# Reshaping a minibinder for a Cupriavidus protein

Our target is a carboxypeptidase regulatory-like domain-containing protein from Cupriavidus, possibly just one domain of it.

Target sequence: MQSMLAIAARFNVRLTMVDARRGKPLGGATVVVASQEGRPMLHMTASGPLFYMRLKPGTYRLAVGYQGRDQMRDVVVAREPLELTFRLPVNTLEDDWLLCATPCPRR

The site combines a helix near the N-terminus with two strands and their adjoining loops. Our 87-residue minibinder pairs its seventh and eighth strands with those target strands, while its first three reach the helix.

Starting binder: PIRVFLFIDEDGDVYLIVERENGEIKTLELEPDGPRRVVFDGITVEDLSREEVDGLRRIRLRIQDEELTYEVAPDVEVLNELELELP

A model of the two together, with the target as the first chain:
Amino acid sequence: MQSMLAIAARFNVRLTMVDARRGKPLGGATVVVASQEGRPMLHMTASGPLFYMRLKPGTYRLAVGYQGRDQMRDVVVAREPLELTFRLPVNTLEDDWLLCATPCPRR
Amino acid sequence: PIRVFLFIDEDGDVYLIVERENGEIKTLELEPDGPRRVVFDGITVEDLSREEVDGLRRIRLRIQDEELTYEVAPDVEVLNELELELP
Repeated sequence: MQSMLAIAARFNVRLTMVDARRGKPLGGATVVVASQEGRPMLHMTASGPLFYMRLKPGTYRLAVGYQGRDQMRDVVVAREPLELTFRLPVNTLEDDWLLCATPCPRR
Repeated sequence: PIRVFLFIDEDGDVYLIVERENGEIKTLELEPDGPRRVVFDGITVEDLSREEVDGLRRIRLRIQDEELTYEVAPDVEVLNELELELP
């Protein structure tokens, strides 16, 4: 019987996308990976917050996009698993408009 | 609550993996020449297209109400946990 733990062990690059403000897992980010030479390796929109890849060792450029904003990191992939967390700013009118008719409570 | 994952291996084979609360998993391979639409463990999966574009495998699926596109180079593997509205 195979478990998700055993399946996950195949992957040497493990991305987690979270809300920068609260740390909650986020789905819907765009993930793009290119080789050091600029060759596209991966392009997709992650449905959920966990996205694992297996890449040959080497240097890659990772771009994570969310709500029109991109974060880019150059990463060196080796045999040891690389765990990356992308903290994605979630900007809604509700977050920007914490400035209601009265000042927000001080706490 | 169950967890659902999409796995694309280095050969471009596509799998849907369902993990139950007790940690047991069930795996479905979405064969290229299989049914275009399958219901697996209560999840509706449609295989929309599989193409090669500029050296990338382009795999388009609809899982429940979400349309997903994965473009993956050969020799790259991907595991993505899906966020689905389940019955």

Every structure and outcome we will see is a computed prediction, not a laboratory measurement. Each trial makes replacements in the best binder so far, which we call the template, and is compared with it.

## 1. E71R+E77H+L82F

We begin with E71R+E77H+L82F, and predicted binding is much weaker. Binder position 77 loses its salt bridges to target R10 and R54, and position 71 loses a hydrogen bond to target H43, though both keep their backbone pairing. F82 rests on target S47, as leucine did. We cannot single out one replacement as the cause, and none is kept.

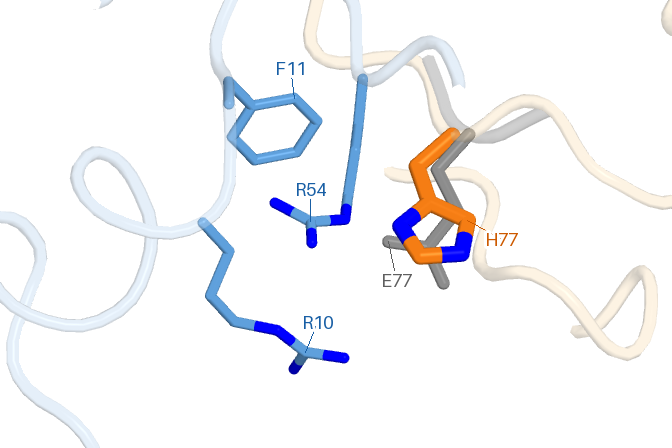
E77H near target R10, F11 and R54, with the old side chain gray, the new one orange and target residues blue. These views use one predicted model apiece and draw its polar contacts as dashes; the description keeps to bonds found in a majority of the models.

## 2. E81P

With E81P, predicted binding is stronger. The glutamate, in the binder's eighth strand, made backbone hydrogen bonds to target G48 and L50. Proline gives these up but lies against Y52 as well as L50, and binder E83 gains contact with target P49. A nonpolar side chain plausibly suits this hydrophobic patch better than a charge. This design becomes the template.

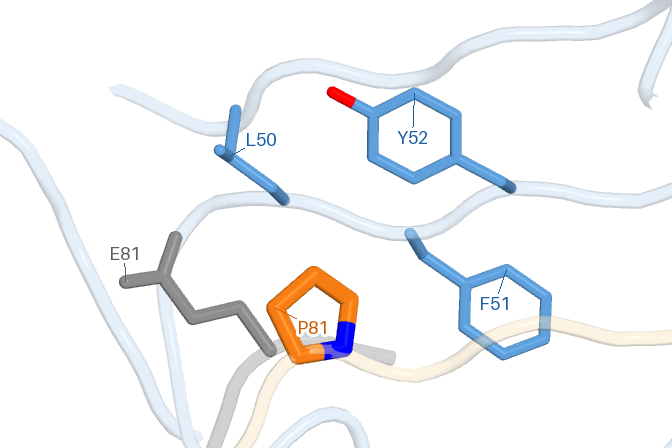
E81P beside target L50, F51 and Y52.

## 3. I25V

I25V leaves predicted binding essentially unchanged. From the binder's third strand, valine touches target S3 and M4 just as isoleucine does, so the extra carbon seems dispensable. The template stands.

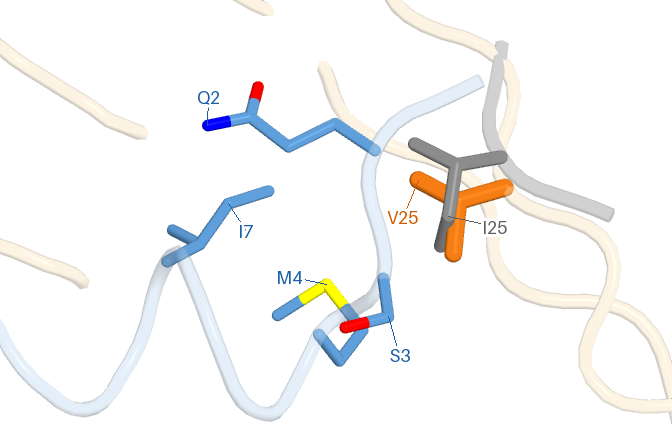
I25V with target Q2, S3, M4 and I7.

## 4. I25V+A73P+D75Y

Now take I25V+A73P+D75Y: predicted binding is far weaker. In the binder loop between the two pairing strands, A73 made a backbone hydrogen bond to target M41, which proline, lacking an amide hydrogen, loses. D75 had a salt bridge to target R39 and touched K56; tyrosine merely grazes R54. V25 also eases off the helix, but since I25V alone is tolerated, suspicion falls on the loop replacements. We discard all three.

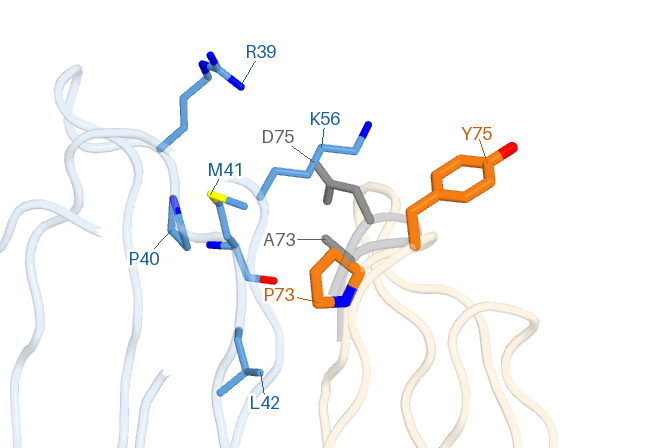
A73P and D75Y near target R39, M41, L42 and K56.

## 5. L79S

L79S makes predicted binding much weaker. Serine, in the binder's eighth strand, keeps leucine's backbone bond to target Y52 and its contact with F11, and even adds contact with Y52. The contacts alone do not explain the drop, but a small polar group probably fills this hydrophobic space poorly. Leucine stays.

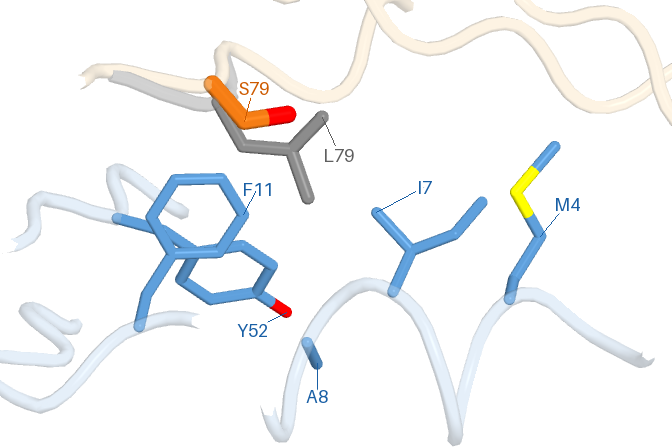
L79S among target M4, I7, A8, F11 and Y52.

## 6. E71D

For E71D, predicted binding is about the same. The shorter acid preserves the backbone hydrogen bond from the binder's seventh strand to target H43 and adds some packing there, to no evident benefit. We keep the template.

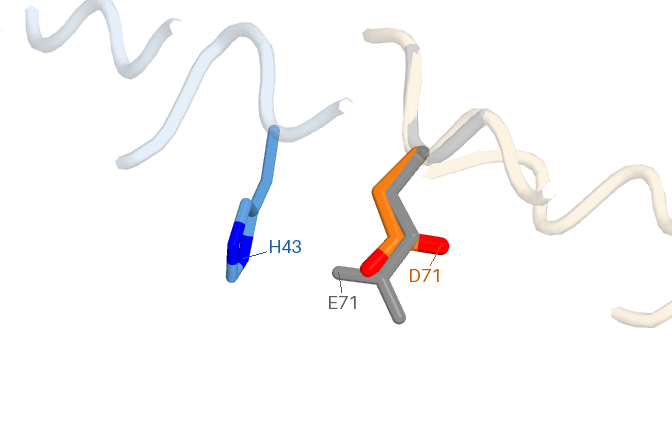
E71D opposite target H43.

## 7. L56Q+T69P+E77Y

Under L56Q+T69P+E77Y, predicted binding is far weaker. The binder can no longer be placed reliably, so we have no new contacts to read. In the template, L56 covers target P40 and M41, T69 skims H43 to T45, and E77 forms salt bridges with R10 and R54. Proline might disrupt the seventh strand, and glutamine might suit the nonpolar patch poorly, but these are guesses. Nothing carries forward.

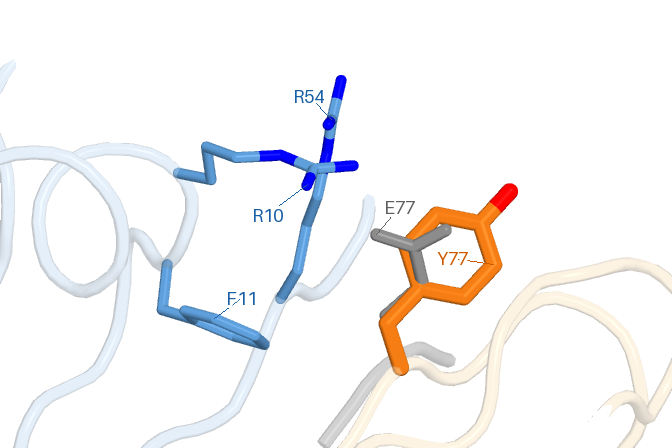
E77Y with target R10, F11 and R54.

## 8. E71N

E71N makes no real difference to predicted binding. Asparagine retains the backbone pairing with target H43 and adds packing and another hydrogen bond to that residue's backbone. The negative charge at binder position 71 therefore appears unnecessary. The template is unchanged.

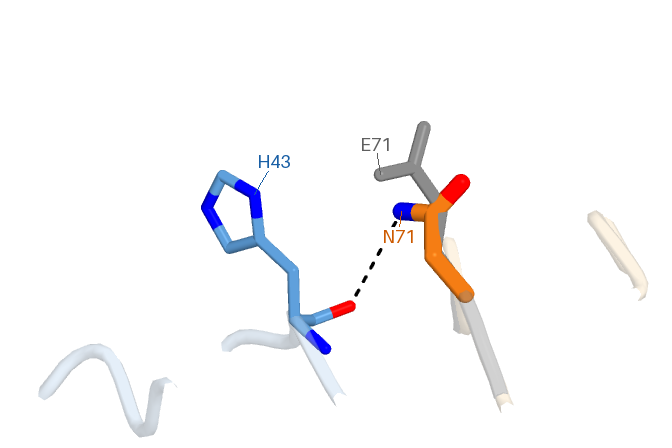
E71N beside target H43.

## 9. L79T

Next is L79T, and predicted binding is weaker. Like serine, threonine keeps the backbone bond to target Y52 and touches both F11 and Y52. The penalty is smaller than serine's, perhaps because the extra methyl group restores some of leucine's nonpolar bulk. We retain L79.

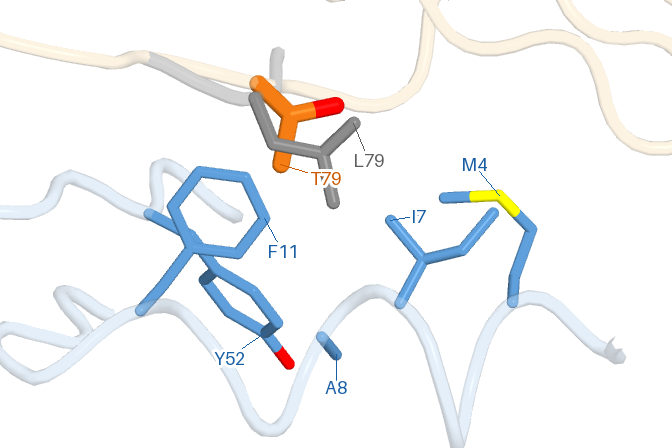
L79T among target M4, I7, A8, F11 and Y52.

## 10. F7M+V78I+N80D

The combination F7M+V78I+N80D gives stronger predicted binding. Each position keeps its partner: binder residue 7 meets target F11, while 78 and 80 meet F51. Nearby, binder L79 gains contact with target M4. Flexible methionine and larger isoleucine may let the surfaces settle together, but no replacement can be credited individually. All three enter the template.

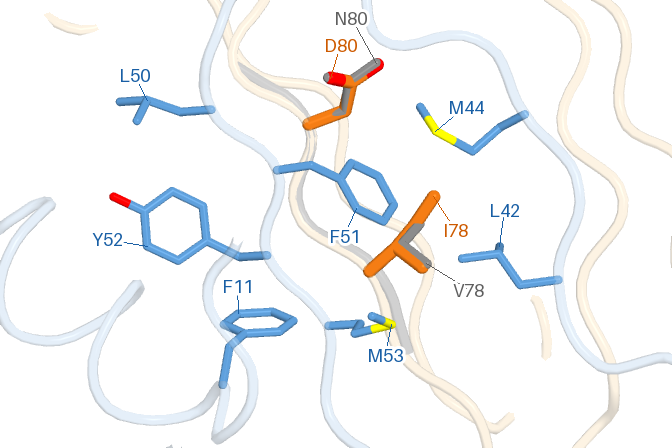
V78I and N80D with target residues including L42, M44, F51 and M53.

## 11. P81V

Predicted binding holds steady with P81V. Valine restores a backbone hydrogen bond to target L50 and still packs against it, but loses proline's contact with Y52. This suggests that binder position 81 suits a compact nonpolar residue, with no strict need for the ring. Proline remains.

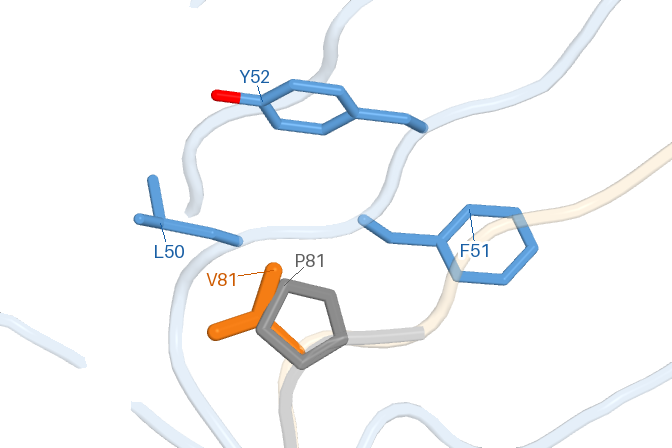
P81V beside target L50, F51 and Y52.

## 12. E77Q

After E77Q, predicted binding is much as before. Glutamine loses the salt bridge to target R10, yet keeps the backbone bond and packing with R54. The bridge seems to contribute little, perhaps because water competes well for such charges. The template keeps E77.

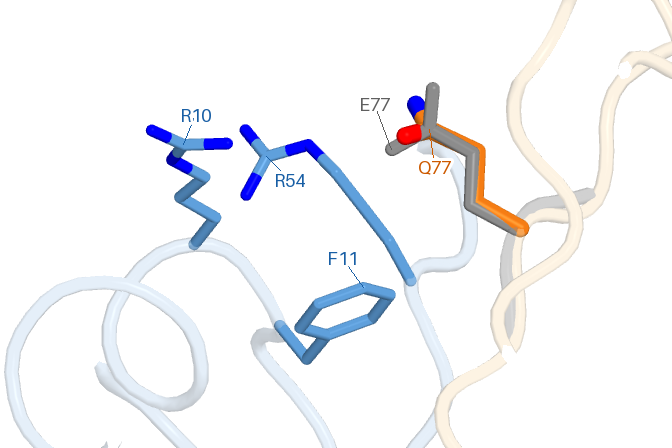
E77Q near target R10, F11 and R54.

## 13. D75E

D75E has no appreciable effect on predicted binding. Either acid in this binder loop lies against target K56, so the added length appears to offer nothing. We stay with aspartate.

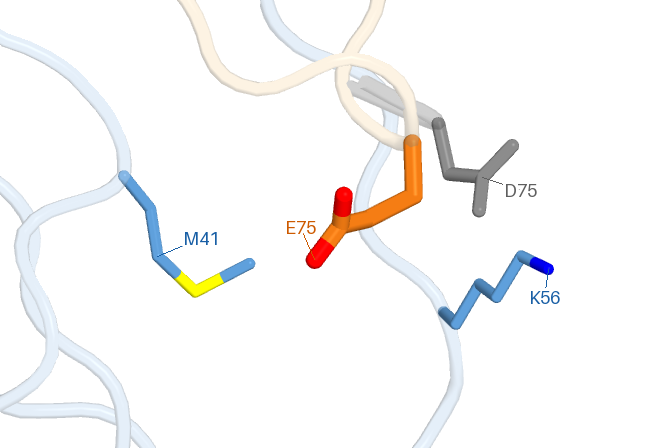
D75E near target M41 and K56.

## 14. M7W+E19L+D80F

With M7W+E19L+D80F, predicted binding becomes much weaker. F80 reaches target M44 in addition to F51, but the binder's hold on the helix loosens. W7 and L19 only brush target F11 and M4, where the old residues packed, and contacts with S3, I7 and A8 disappear. Added bulk may wedge the surfaces apart, though we cannot say which replacement is responsible. None is adopted.

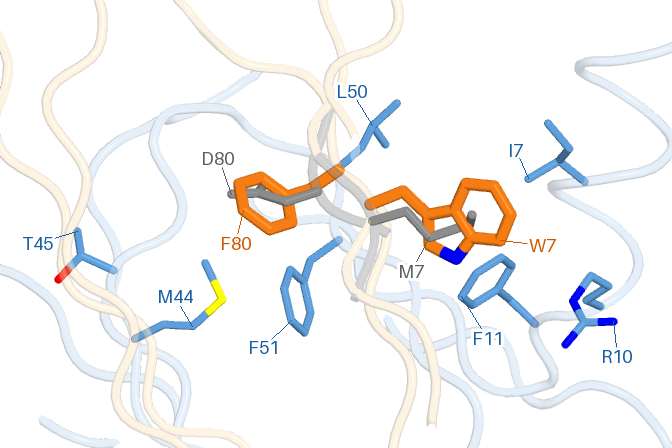
D80F and M7W with target I7, R10, F11, M44 and F51.

## 15. E77A

E77A leaves predicted binding about level. Even alanine preserves the backbone bond and contact with target R54, while the R10 salt bridge goes. On this template, strand pairing seems to matter more at binder position 77 than charge, which cautions us against blaming lost salt bridges for trials 1 and 7. The template stands.

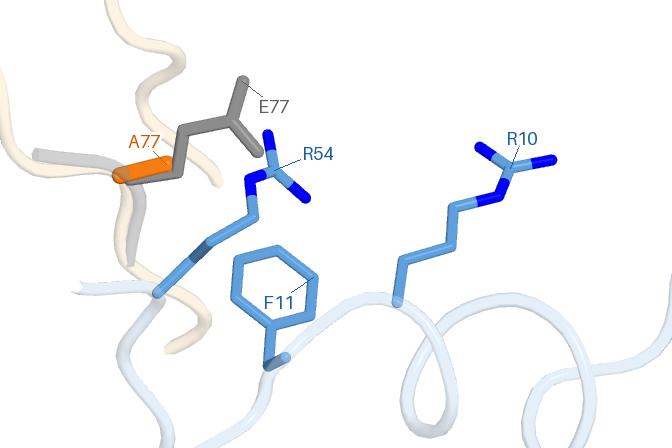
E77A near target R10, F11 and R54.

## 16. V72I

When we make V72I, predicted binding scarcely moves. Valine in the binder's seventh strand packs against target L42, whereas isoleucine only lightly touches M41 and L42. The larger side chain brings no apparent gain, so we keep valine.

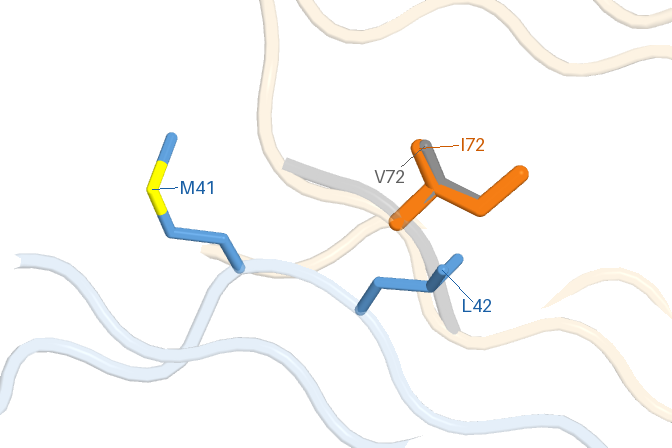
V72I beside target M41 and L42.

## What this target wants

The best design comes from trial 10 and carries F7M+V78I+N80D+E81P. Its predicted binding is much stronger than the starting binder's, and its interface is modelled with confidence.

Final binder: PIRVFLMIDEDGDVYLIVERENGEIKTLELEPDGPRRVVFDGITVEDLSREEVDGLRRIRLRIQDEELTYEVAPDVEILDPLELELP

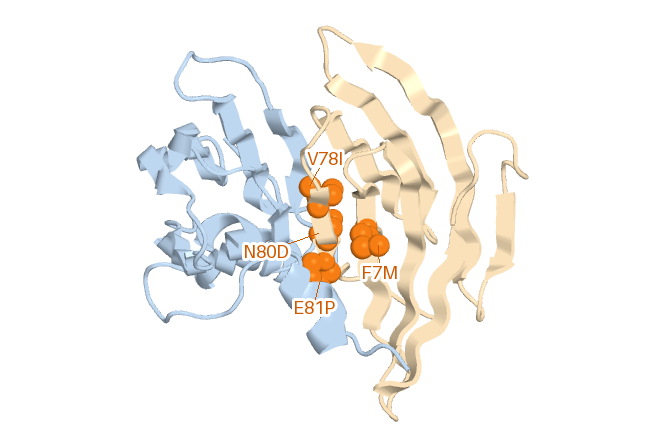
The final complex, with the target pale blue, the binder pale orange and side chains that differ from the start as orange spheres.

The predictions favor backbone pairing supported by well-fitted nonpolar side chains. Binder E71 and A73 pair with target H43 and M41, and binder E77 and L79 with target R54 and Y52. The clearest side-chain preference is for leucine at 79, which meets target M4, A8, F11 and Y52; small polar residues there weaken predicted binding. At 81, proline or valine suits target L50.

Around this core, the favored binder has M7 on target F11, I78 and D80 on F51, and L56 on P40 and M41. Binder F5, I17, E19 and I25 also cover the helix. Positions 25, 71, 72 and 75 accept conservative replacements, and 77 can do without its charge.

The predictions also counsel caution with proline at 69 or 73 and with bulkier aromatics at 7, 75 or 80, although these appear only in combinations. Above all, they favor keeping the strands paired and the hydrophobic space around binder position 79 filled.